Researcher: The target is an Actinomycetota 2-hydroxychromene-2-carboxylate isomerase: MAATLYFDLGSPYVYLAVERLARFDLGDVRLRPVSLGALFKYTGRSSWGLGPDREGGMAEVERRAAEYGLPPVRWPEGWPGNYLRANRACVAAEEAGRLEPFVTTALRLAFVEGADLGGEEAYLEAARLVGLDPEAVRVRIEEQELKDRLREYTDAAHASGVVGVPTVQVGETLFWGDDRLEAAAAAANSSNKGEN

The starting antibody Fv is: VH: QVQLVQSGAEVKKPGSSVKVSCKVSGGTFNEYPYNWVRQAPGQGLEWMGRIDASDGYTNYAQKFQGRVTITADESTSTAYMELSSLRSEDTAVYYCARIEDPYGLGIWGQGTMVTVSS VL: DIQMTQSPSSLSASVGDRVTITCQASQDIDYDLNWYQHKPGKAPNLLISDADRLKTGVPSRFSGSGSGTHFTFTISSLQPEDIATYYCQHNPNNLTATFGQGTKLEIK

Backbone model:
């Protein structure tokens, strides 16, 4: 059964999930960019990075990165910021068939190297590193069609019950959190048991 | 459906405090944050602050920082806004409001008139 | 902080007229802009969310458009009951609510 991972590039838990995807038998996972800010608005929630849980949440991300064998987290200055253009760059990368390497590269720039994906320098560098023309990306992400596409992706995710990221969807079941990948893989494989 | 019912009108002297209540019915009290917005006569809508009822976390507009305290009591499903050191320019209608998913602030209390005069 | 600036601050129009109000954000806010109607003696009434999403039950003569920094609110054919002050509003990170200064609409 095919799986979809909903993500926003501003999320360190998305970084943790993406770095671990290959460890689980999820098959080919469709990556779907969404706007977490819009999901917050729709549900009346706000970023833990802007509230009382900031310090504890950052420590937990760092603890999980170490547990997973990942490099020490380096937080971008001003995190969390506005990642709308970075997420539109994901849509542009998807159009060019480079979404997966773009997402992986951008998240590592953000959370391993501390680059600010709210600034165009960081997400255009990610584009260049995966073989996209940075100037074409810069122009494309300001076009109305691309703004509408990210909005449509976000609205569809919300209609399916997605309220946060990372969320893996298998069929109608949602697995919210980087620590839910094993459960998502089990769900994807249970639907395949009768095929052998 | 969710309703927000506010306490009645108040007349206060300069220098005193007022505490306006906002009782919530027809939903889960701590599911969404509660916002406070006022309008002085002849003026526009002015956001004062909000509280996340689930953990008590507050955000206040800079103009009111130090004079406003927003609280929530889950046991009575009631949010409160207290404004201290009242002045005549604090005469206004005070509203509580909540997000209406997937819309913006779609659920409002009826408003509470607070008059500050000698 | 993001500033929301409405134009005009007031206007007069006749029943049946097309009325247009604009709102400018100081930063790109995508579609995250709402429109409210506020009549004296009543609570504010949400009409439009996310720039163009008409709230259920709101008459179809009301509409919104725009994204980024420039937004437009339109009443296609003004009715007498539409006399009100209209506000745009942005709610960044769902933590604060920033209202425009309002547009007072009157009948000639």
């Amino acid at each position: 059964m095919a799986a979809t991972l909903y993500f926003d590039l501003g999320s360190p838990y998305v970084y943790l999930a993406v770095e671990r995807l290959a460890r689980f038998d999820l098959g080919d996972v469709r990556l779907r960019p969404v706007s977490l800010g819009a999901l917050f608005k729709y549900t009346g929630r706000s970023s833990w990075g802007l509230g009382p849980d900031r310090e504890g949440g950052m420590a937990e991300v760092e603890r999980r990165a170490a547990e997973y064998g990942l490099p020490p987290v380096r937080w971008p200055e001003g995190w969390p910021g506005n990642y709308l253009r970075a997420n539109r760059a994901c849509v542009a990368a998807e159009e060019a068939g480079r979404l997966e390497p773009f997402v992986t590269t951008a998240l590592r720039l953000a959370f391993v190297e501390g680059a600010d994906l709210g600034g165009e320098e960081a997400y255009l560098e990610a584009a260049r590193l995966v073989g996209l023309d940075p100037e074409a990306v810069r122009v494309r992400i300001e076009e109305q069609e691309l703004k509408d596409r990210l909005r449509e992706y976000t609205d569809a995710a919300h209609a399916s019950g997605v309220v946060g990221v990372p969320t893996v969807q298998v069929g109608e079941t949602l697995f919210w959190g980087d620590d839910r990948l094993e459960a998502a893989a089990a769900a994807a494989n249970s639907s395949n048991k009768g095929e052998n | 459906q969710v309703q927000l019912v506010q306490s009645g009108a108040e007349v206060k002297k300069p220098g005193s405090s007022v505490k306006v209540s906002c009782k919530v019915s027809g939903g889960t009290f701590n599911e969404y944050p509660y916002n406070w917005v006022r309008q002085a006569p002849g003026q526009g809508l002015e956001w004062m602050g909000r509280i996340d009822a689930s953990d008590g976390y507050t955000n206040y507009a800079q103009k009111f920082q130090g004079r406003v305290t927003i609280t929530a009591d889950e046991s009575t499903s009631t949010a409160y806004m207290e404004l201290s050191s009242l002045r005549s320019e604090d005469t206004a209608v005070y509203y509580c409001a909540r997000i209406e998913d997937p819309y913006g602030l779609g659920i409002w209390g009826q408003g509470t008139m607070v008059t500050v005069s000698s | 902080d993001i500033q929301m600036t409405q134009s005009p601050s007031s206007l007069s129009a006749s029943v049946g007229d097309r009325v247009t109000i604009t709102c400018q954000a100081s930063q790109d806010i995508d579609y995250d802009l709402n429109w409210y109607q506020h009549k004296p003696g009543k609570a504010p009434n949400l009409l439009i969310s996310d720039a163009d999403r008409l709230k259920t039950g709101v008459p179809s003569r009301f509409s919104g458009s725009g994204s980024g920094t420039h937004f437009t609110f339109t009443i296609s054919s003004l009715q007498p009951e539409d006399i009100a002050t209209y506000y745009c509003q942005h709610n960044p990170n769902n933590l604060t609510a920033t209202f425009g200064q309002g547009t007072k609409l009157e009948i000639k």

Where do they meet?

Modeller: Around the target's Phe40 to Asp53 stretch, and on helices bearing Arg88, Asp148, Arg151 and Asp155. Antibody residues carry H: or L: for heavy or light chain, numbered sequentially along each; unprefixed residues are the target's. All structures and binding outcomes here are computed, with no experiment behind them.

Researcher: What does H:Asp55→Tyr do in CDR-H2?

Modeller: It is expected to reduce affinity. Neither side chain holds a steady contact, so any effect may be indirect. H:Tyr57 gains Ser46, but L:Asn93 leaves Leu50 and L:Asn94 leaves Gly44.

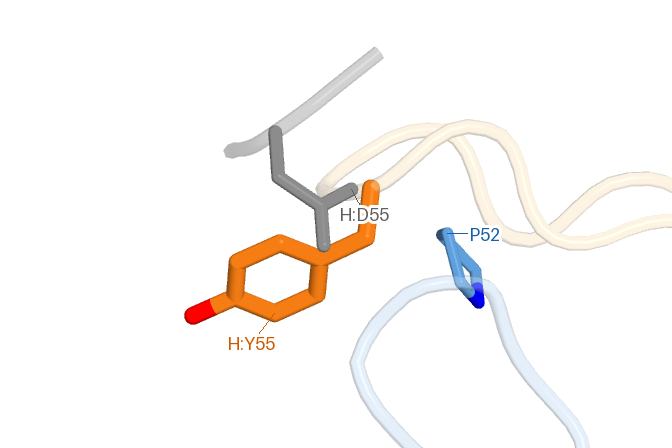
H:Asp55→Tyr near Pro52, with the old side chain gray, the new one orange and target residues blue. The close-ups each come from a single predicted structure, whose polar contacts are dashed; the text counts only contacts that most of the models share.

Researcher: And H:Tyr57→Phe/L:Ala97→Ile, in CDR-H2 and CDR-L3?

Modeller: This candidate is a better predicted binder and becomes the working design. Without the hydroxyl, the ring still rests on Gly51 and Pro52, while L:97 stays off the target. L:Asn94 actually loses contacts, so the gain is unexplained, and neither replacement can be credited alone.

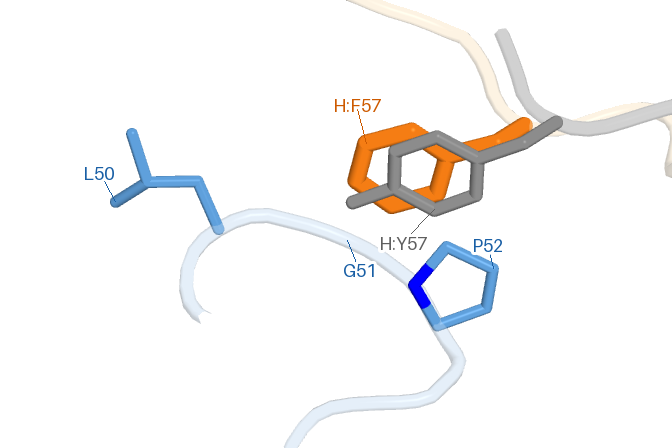
H:Tyr57→Phe beside Leu50, Gly51 and Pro52.

Researcher: What about L:Ile97→Val?

Modeller: It is predicted to be severely damaging. Neither residue touches the target steadily, yet L:Asn93 loses Leu50, L:Leu95 loses Ser46, and L:Asn94 shifts its hydrogen bond from Arg45 to Ser46. Isoleucine may support the loop's shape.

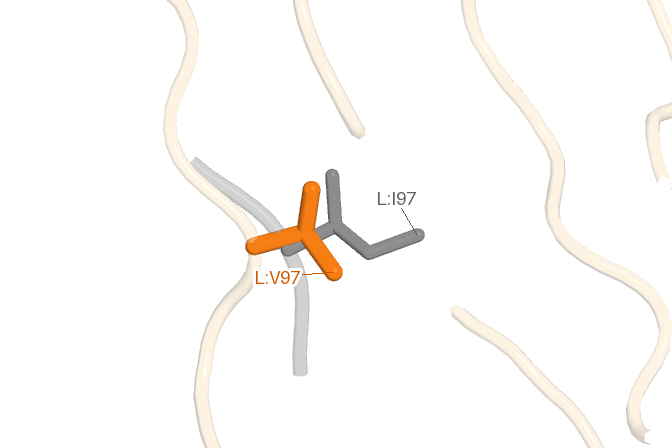
L:Ile97→Val, with no target residue close enough to show.

Researcher: How does H:Pro102→Glu fare in CDR-H3?

Modeller: It is expected to enhance affinity and is carried forward. Proline only grazes Tyr42, and glutamate has no steady partner. L:Asp50 gains a salt bridge to Arg151, which suggests an indirect benefit.

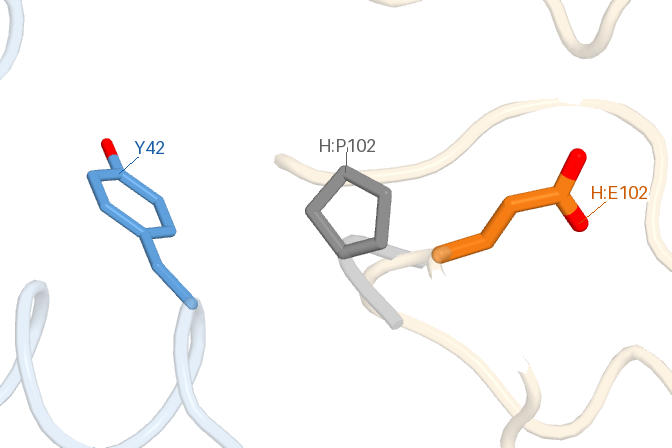
H:Pro102→Glu near Tyr42.

Researcher: Take L:Asp30→Ser/L:Asn93→Asp, in CDR-L1 and CDR-L3.

Modeller: That gives a much poorer predicted binder. The positions keep their packing on Leu84 and Leu50 respectively, but serine cannot form the salt bridge to Arg88. That loss is a plausible cause, though the new charge beside Leu50 could contribute.

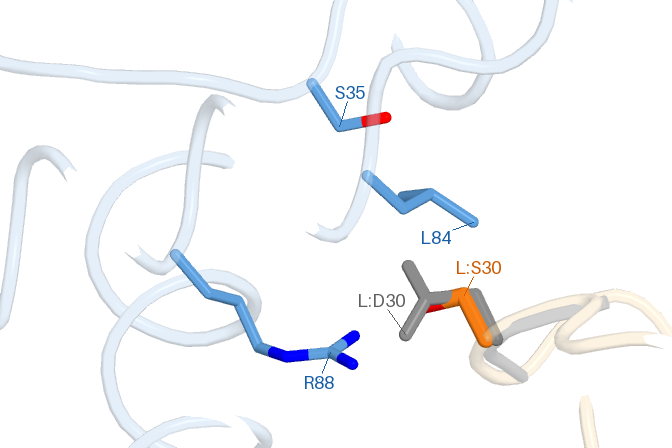
L:Asp30→Ser with Ser35, Leu84 and Arg88.

Researcher: What happens with H:Tyr103→Pro in CDR-H3?

Modeller: It is predicted to be advantageous and joins the working design. Proline lies against Lys41 and Tyr42 as tyrosine does, while H:Tyr32 gains Thr43 and H:Pro33 gains Gly44. A smaller, more rigid residue may help the heavy chain settle here.

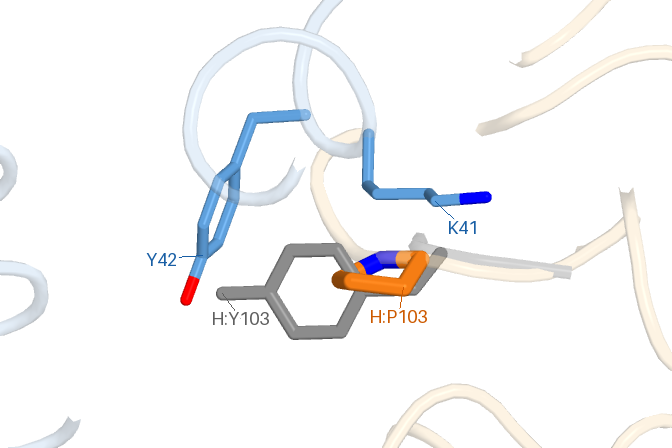
H:Tyr103→Pro against Lys41 and Tyr42.

Researcher: And H:Asp55→Ser/L:Asp32→Gln?

Modeller: The pair is expected to reduce affinity sharply. Serine removes a like charge now close to Asp53. In CDR-L1, glutamine still touches Lys41 but forfeits the salt bridge, and L:Asp50 loses its bridge to Arg151. Those losses may matter, but the replacements cannot be separated.

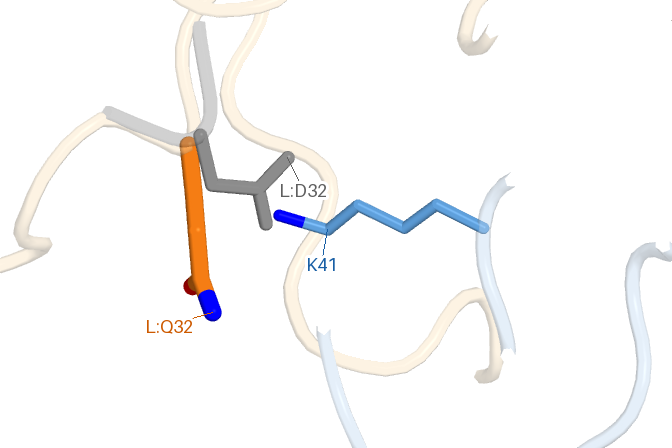
L:Asp32→Gln beside Lys41.

Researcher: How about H:Phe57→Val/L:Leu95→Met?

Modeller: Predicted binding is far poorer. Phenylalanine covers Leu50, Gly51 and Pro52, whereas valine reaches only Pro52. In CDR-L3, methionine gives up leucine's hold on Ser46 and Leu50. Together they uncover Leu50, probably sacrificing hydrophobic burial.

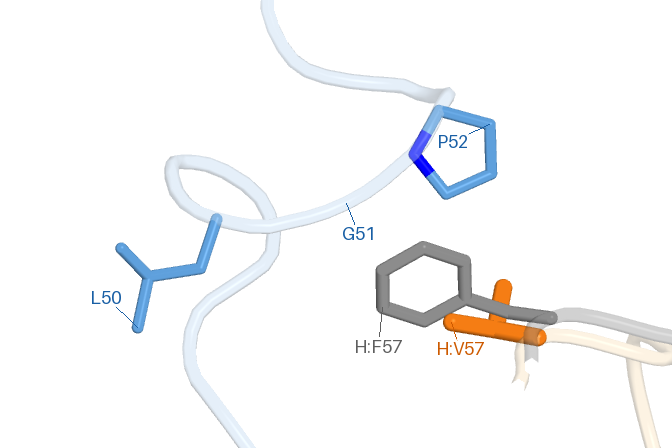
H:Phe57→Val with Leu50, Gly51 and Pro52.

Researcher: What does H:Asp55→Leu do?

Modeller: It is predicted to be highly damaging, despite removing the like charge near Asp53, which leucine just brushes. The L:Asp50 bridge to Arg151 and the L:Asn91 backbone hydrogen bond with Lys41 both vanish. Local contacts do not explain why aspartate is preferred.

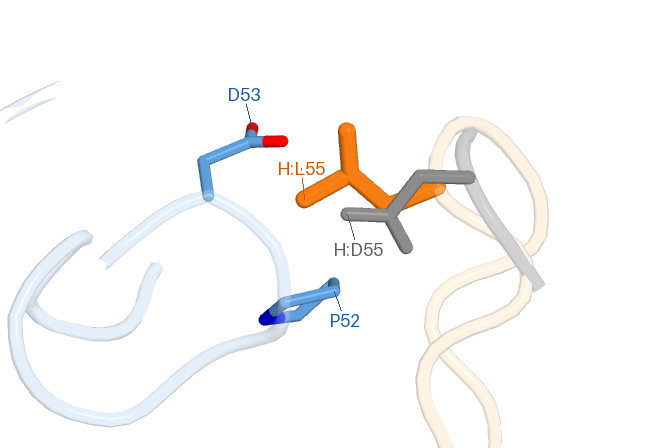
H:Asp55→Leu near Pro52 and Asp53.

Researcher: And H:Glu102→Met?

Modeller: It is predicted to be tolerated, with no real gain, so glutamate stays. Glutamate now skims Lys41 and Tyr42, and methionine skims only Tyr42. The charge appears unnecessary.

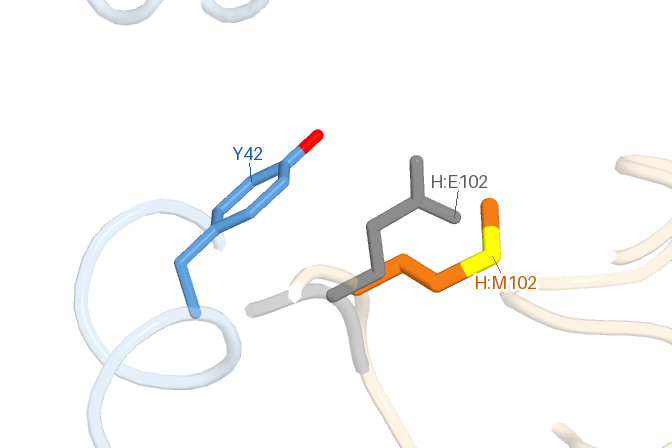
H:Glu102→Met near Tyr42.

Researcher: What about H:Phe57→Leu/H:Glu102→Tyr?

Modeller: This candidate is a poorer predicted binder. Like valine, leucine keeps only Pro52, and tyrosine hardly meets Tyr42. L:Asn91 and L:Asn94 also lose hydrogen bonds with Lys41. Losing the flat ring at H:57 is a likely cause, though not an isolated one.

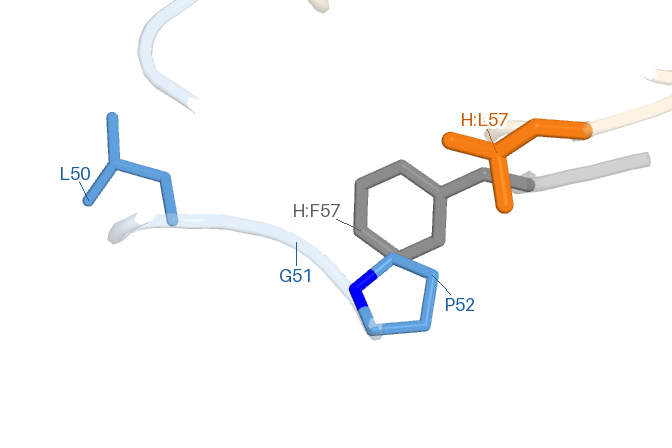
H:Phe57→Leu with Leu50, Gly51 and Pro52.

Researcher: How does L:Asn93→Tyr fare?

Modeller: Affinity is expected to fall. Asparagine sits against Leu50, while tyrosine lies on Gly37 and Phe40 instead. L:Asp28 loses a salt bridge to Arg88 and L:Asp50 swaps Arg151 for Lys41, suggesting that the ring shifts the light chain.

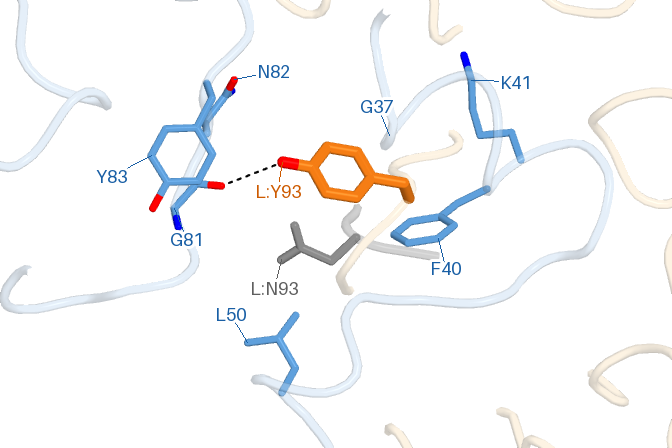
L:Asn93→Tyr among residues including Gly37, Phe40 and Leu50.

Researcher: And L:Asp52→Trp in CDR-L2?

Modeller: It is predicted to be damaging. Aspartate forms a salt bridge with Arg151, and tryptophan finds no lasting contact in return. This spot seems to reward charge over bulk.

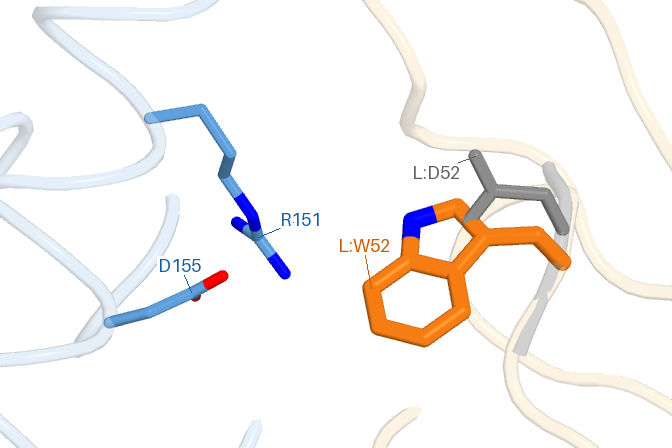
L:Asp52→Trp near Arg151 and Asp155.

Researcher: What happens with L:Asn94→Gly?

Modeller: Predicted affinity is essentially unchanged, and asparagine stays. It touches Phe40, Lys41 and Ser46 and hydrogen bonds to Lys41 and the Arg45 backbone, whereas glycine only brushes the surface. Those contacts may add little net benefit, or glycine's flexibility may compensate.

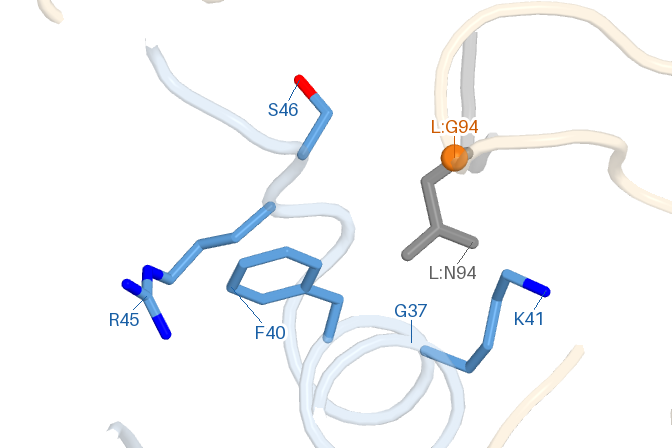
L:Asn94→Gly near Phe40, Lys41, Arg45 and Ser46.

Researcher: How about L:Asn93→Ile?

Modeller: It makes a poorer predicted binder. Like tyrosine, isoleucine leaves Leu50 for Gly37, and the L:Asp50 bridge to Arg151 and the L:Asn91 bond with Lys41 disappear. Larger, more hydrophobic side chains seem to fit badly here.

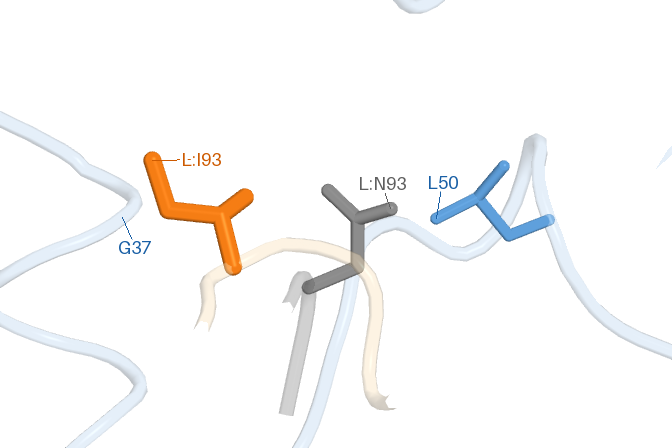
L:Asn93→Ile with Gly37 and Leu50.

Researcher: And L:Arg53→Tyr in CDR-L2?

Modeller: It is expected to reduce affinity greatly. Arginine, although close to the positive Arg151, hydrogen bonds to Tyr42 and forms a salt bridge with Asp155. Tyrosine instead meets Lys147, Asp148 and Arg151, with the antibody in a different pose. Arginine probably helps fix the orientation.

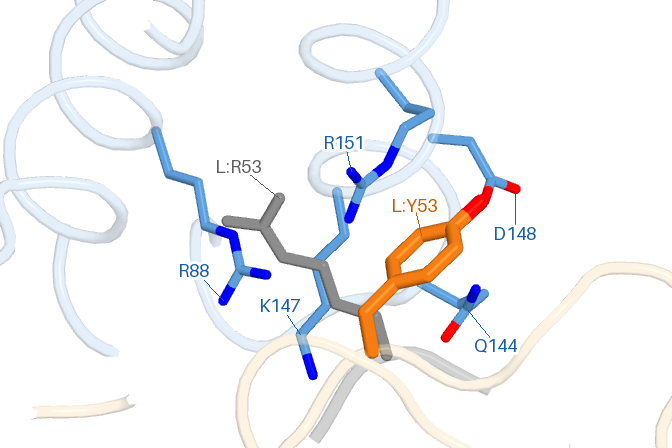
L:Arg53→Tyr near Lys147, Asp148 and Arg151, with the old binder laid onto the new pose.

Researcher: Which design comes out best?

Modeller: The one with H:Tyr57→Phe/H:Pro102→Glu/H:Tyr103→Pro/L:Ala97→Ile, a far better predicted binder than the start, with a confidently modelled interface: VH: QVQLVQSGAEVKKPGSSVKVSCKVSGGTFNEYPYNWVRQAPGQGLEWMGRIDASDGFTNYAQKFQGRVTITADESTSTAYMELSSLRSEDTAVYYCARIEDEPGLGIWGQGTMVTVSS VL: DIQMTQSPSSLSASVGDRVTITCQASQDIDYDLNWYQHKPGKAPNLLISDADRLKTGVPSRFSGSGSGTHFTFTISSLQPEDIATYYCQHNPNNLTITFGQGTKLEIK

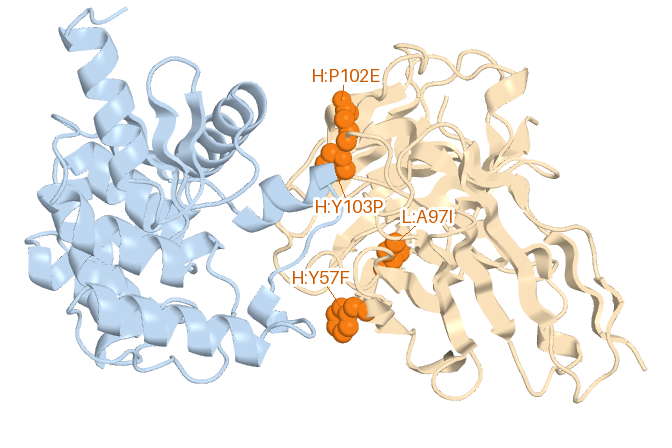
The final complex, with the target pale blue, the binder pale orange and side chains that differ from the start as orange spheres.

Researcher: What does this target want from a binder?

Modeller: The predictions favor complementary charges on the light chain: L:Asp52 facing Arg151, L:Arg53 facing Asp155 and, on evidence from paired replacements, L:Asp30 facing Arg88 and L:Asp32 facing Lys41. They also favor proline at H:103 against Lys41 and Tyr42 and, again from pairs, H:Phe57 and L:Leu95 covering Leu50.

H:102 accepts glutamate or methionine, and L:94 asparagine or glycine. The predictions argue against giving up those salt bridges, enlarging L:Asn93, shortening L:Ile97 or placing a bulky hydrophobic residue at H:55, even though those last two positions make little direct contact.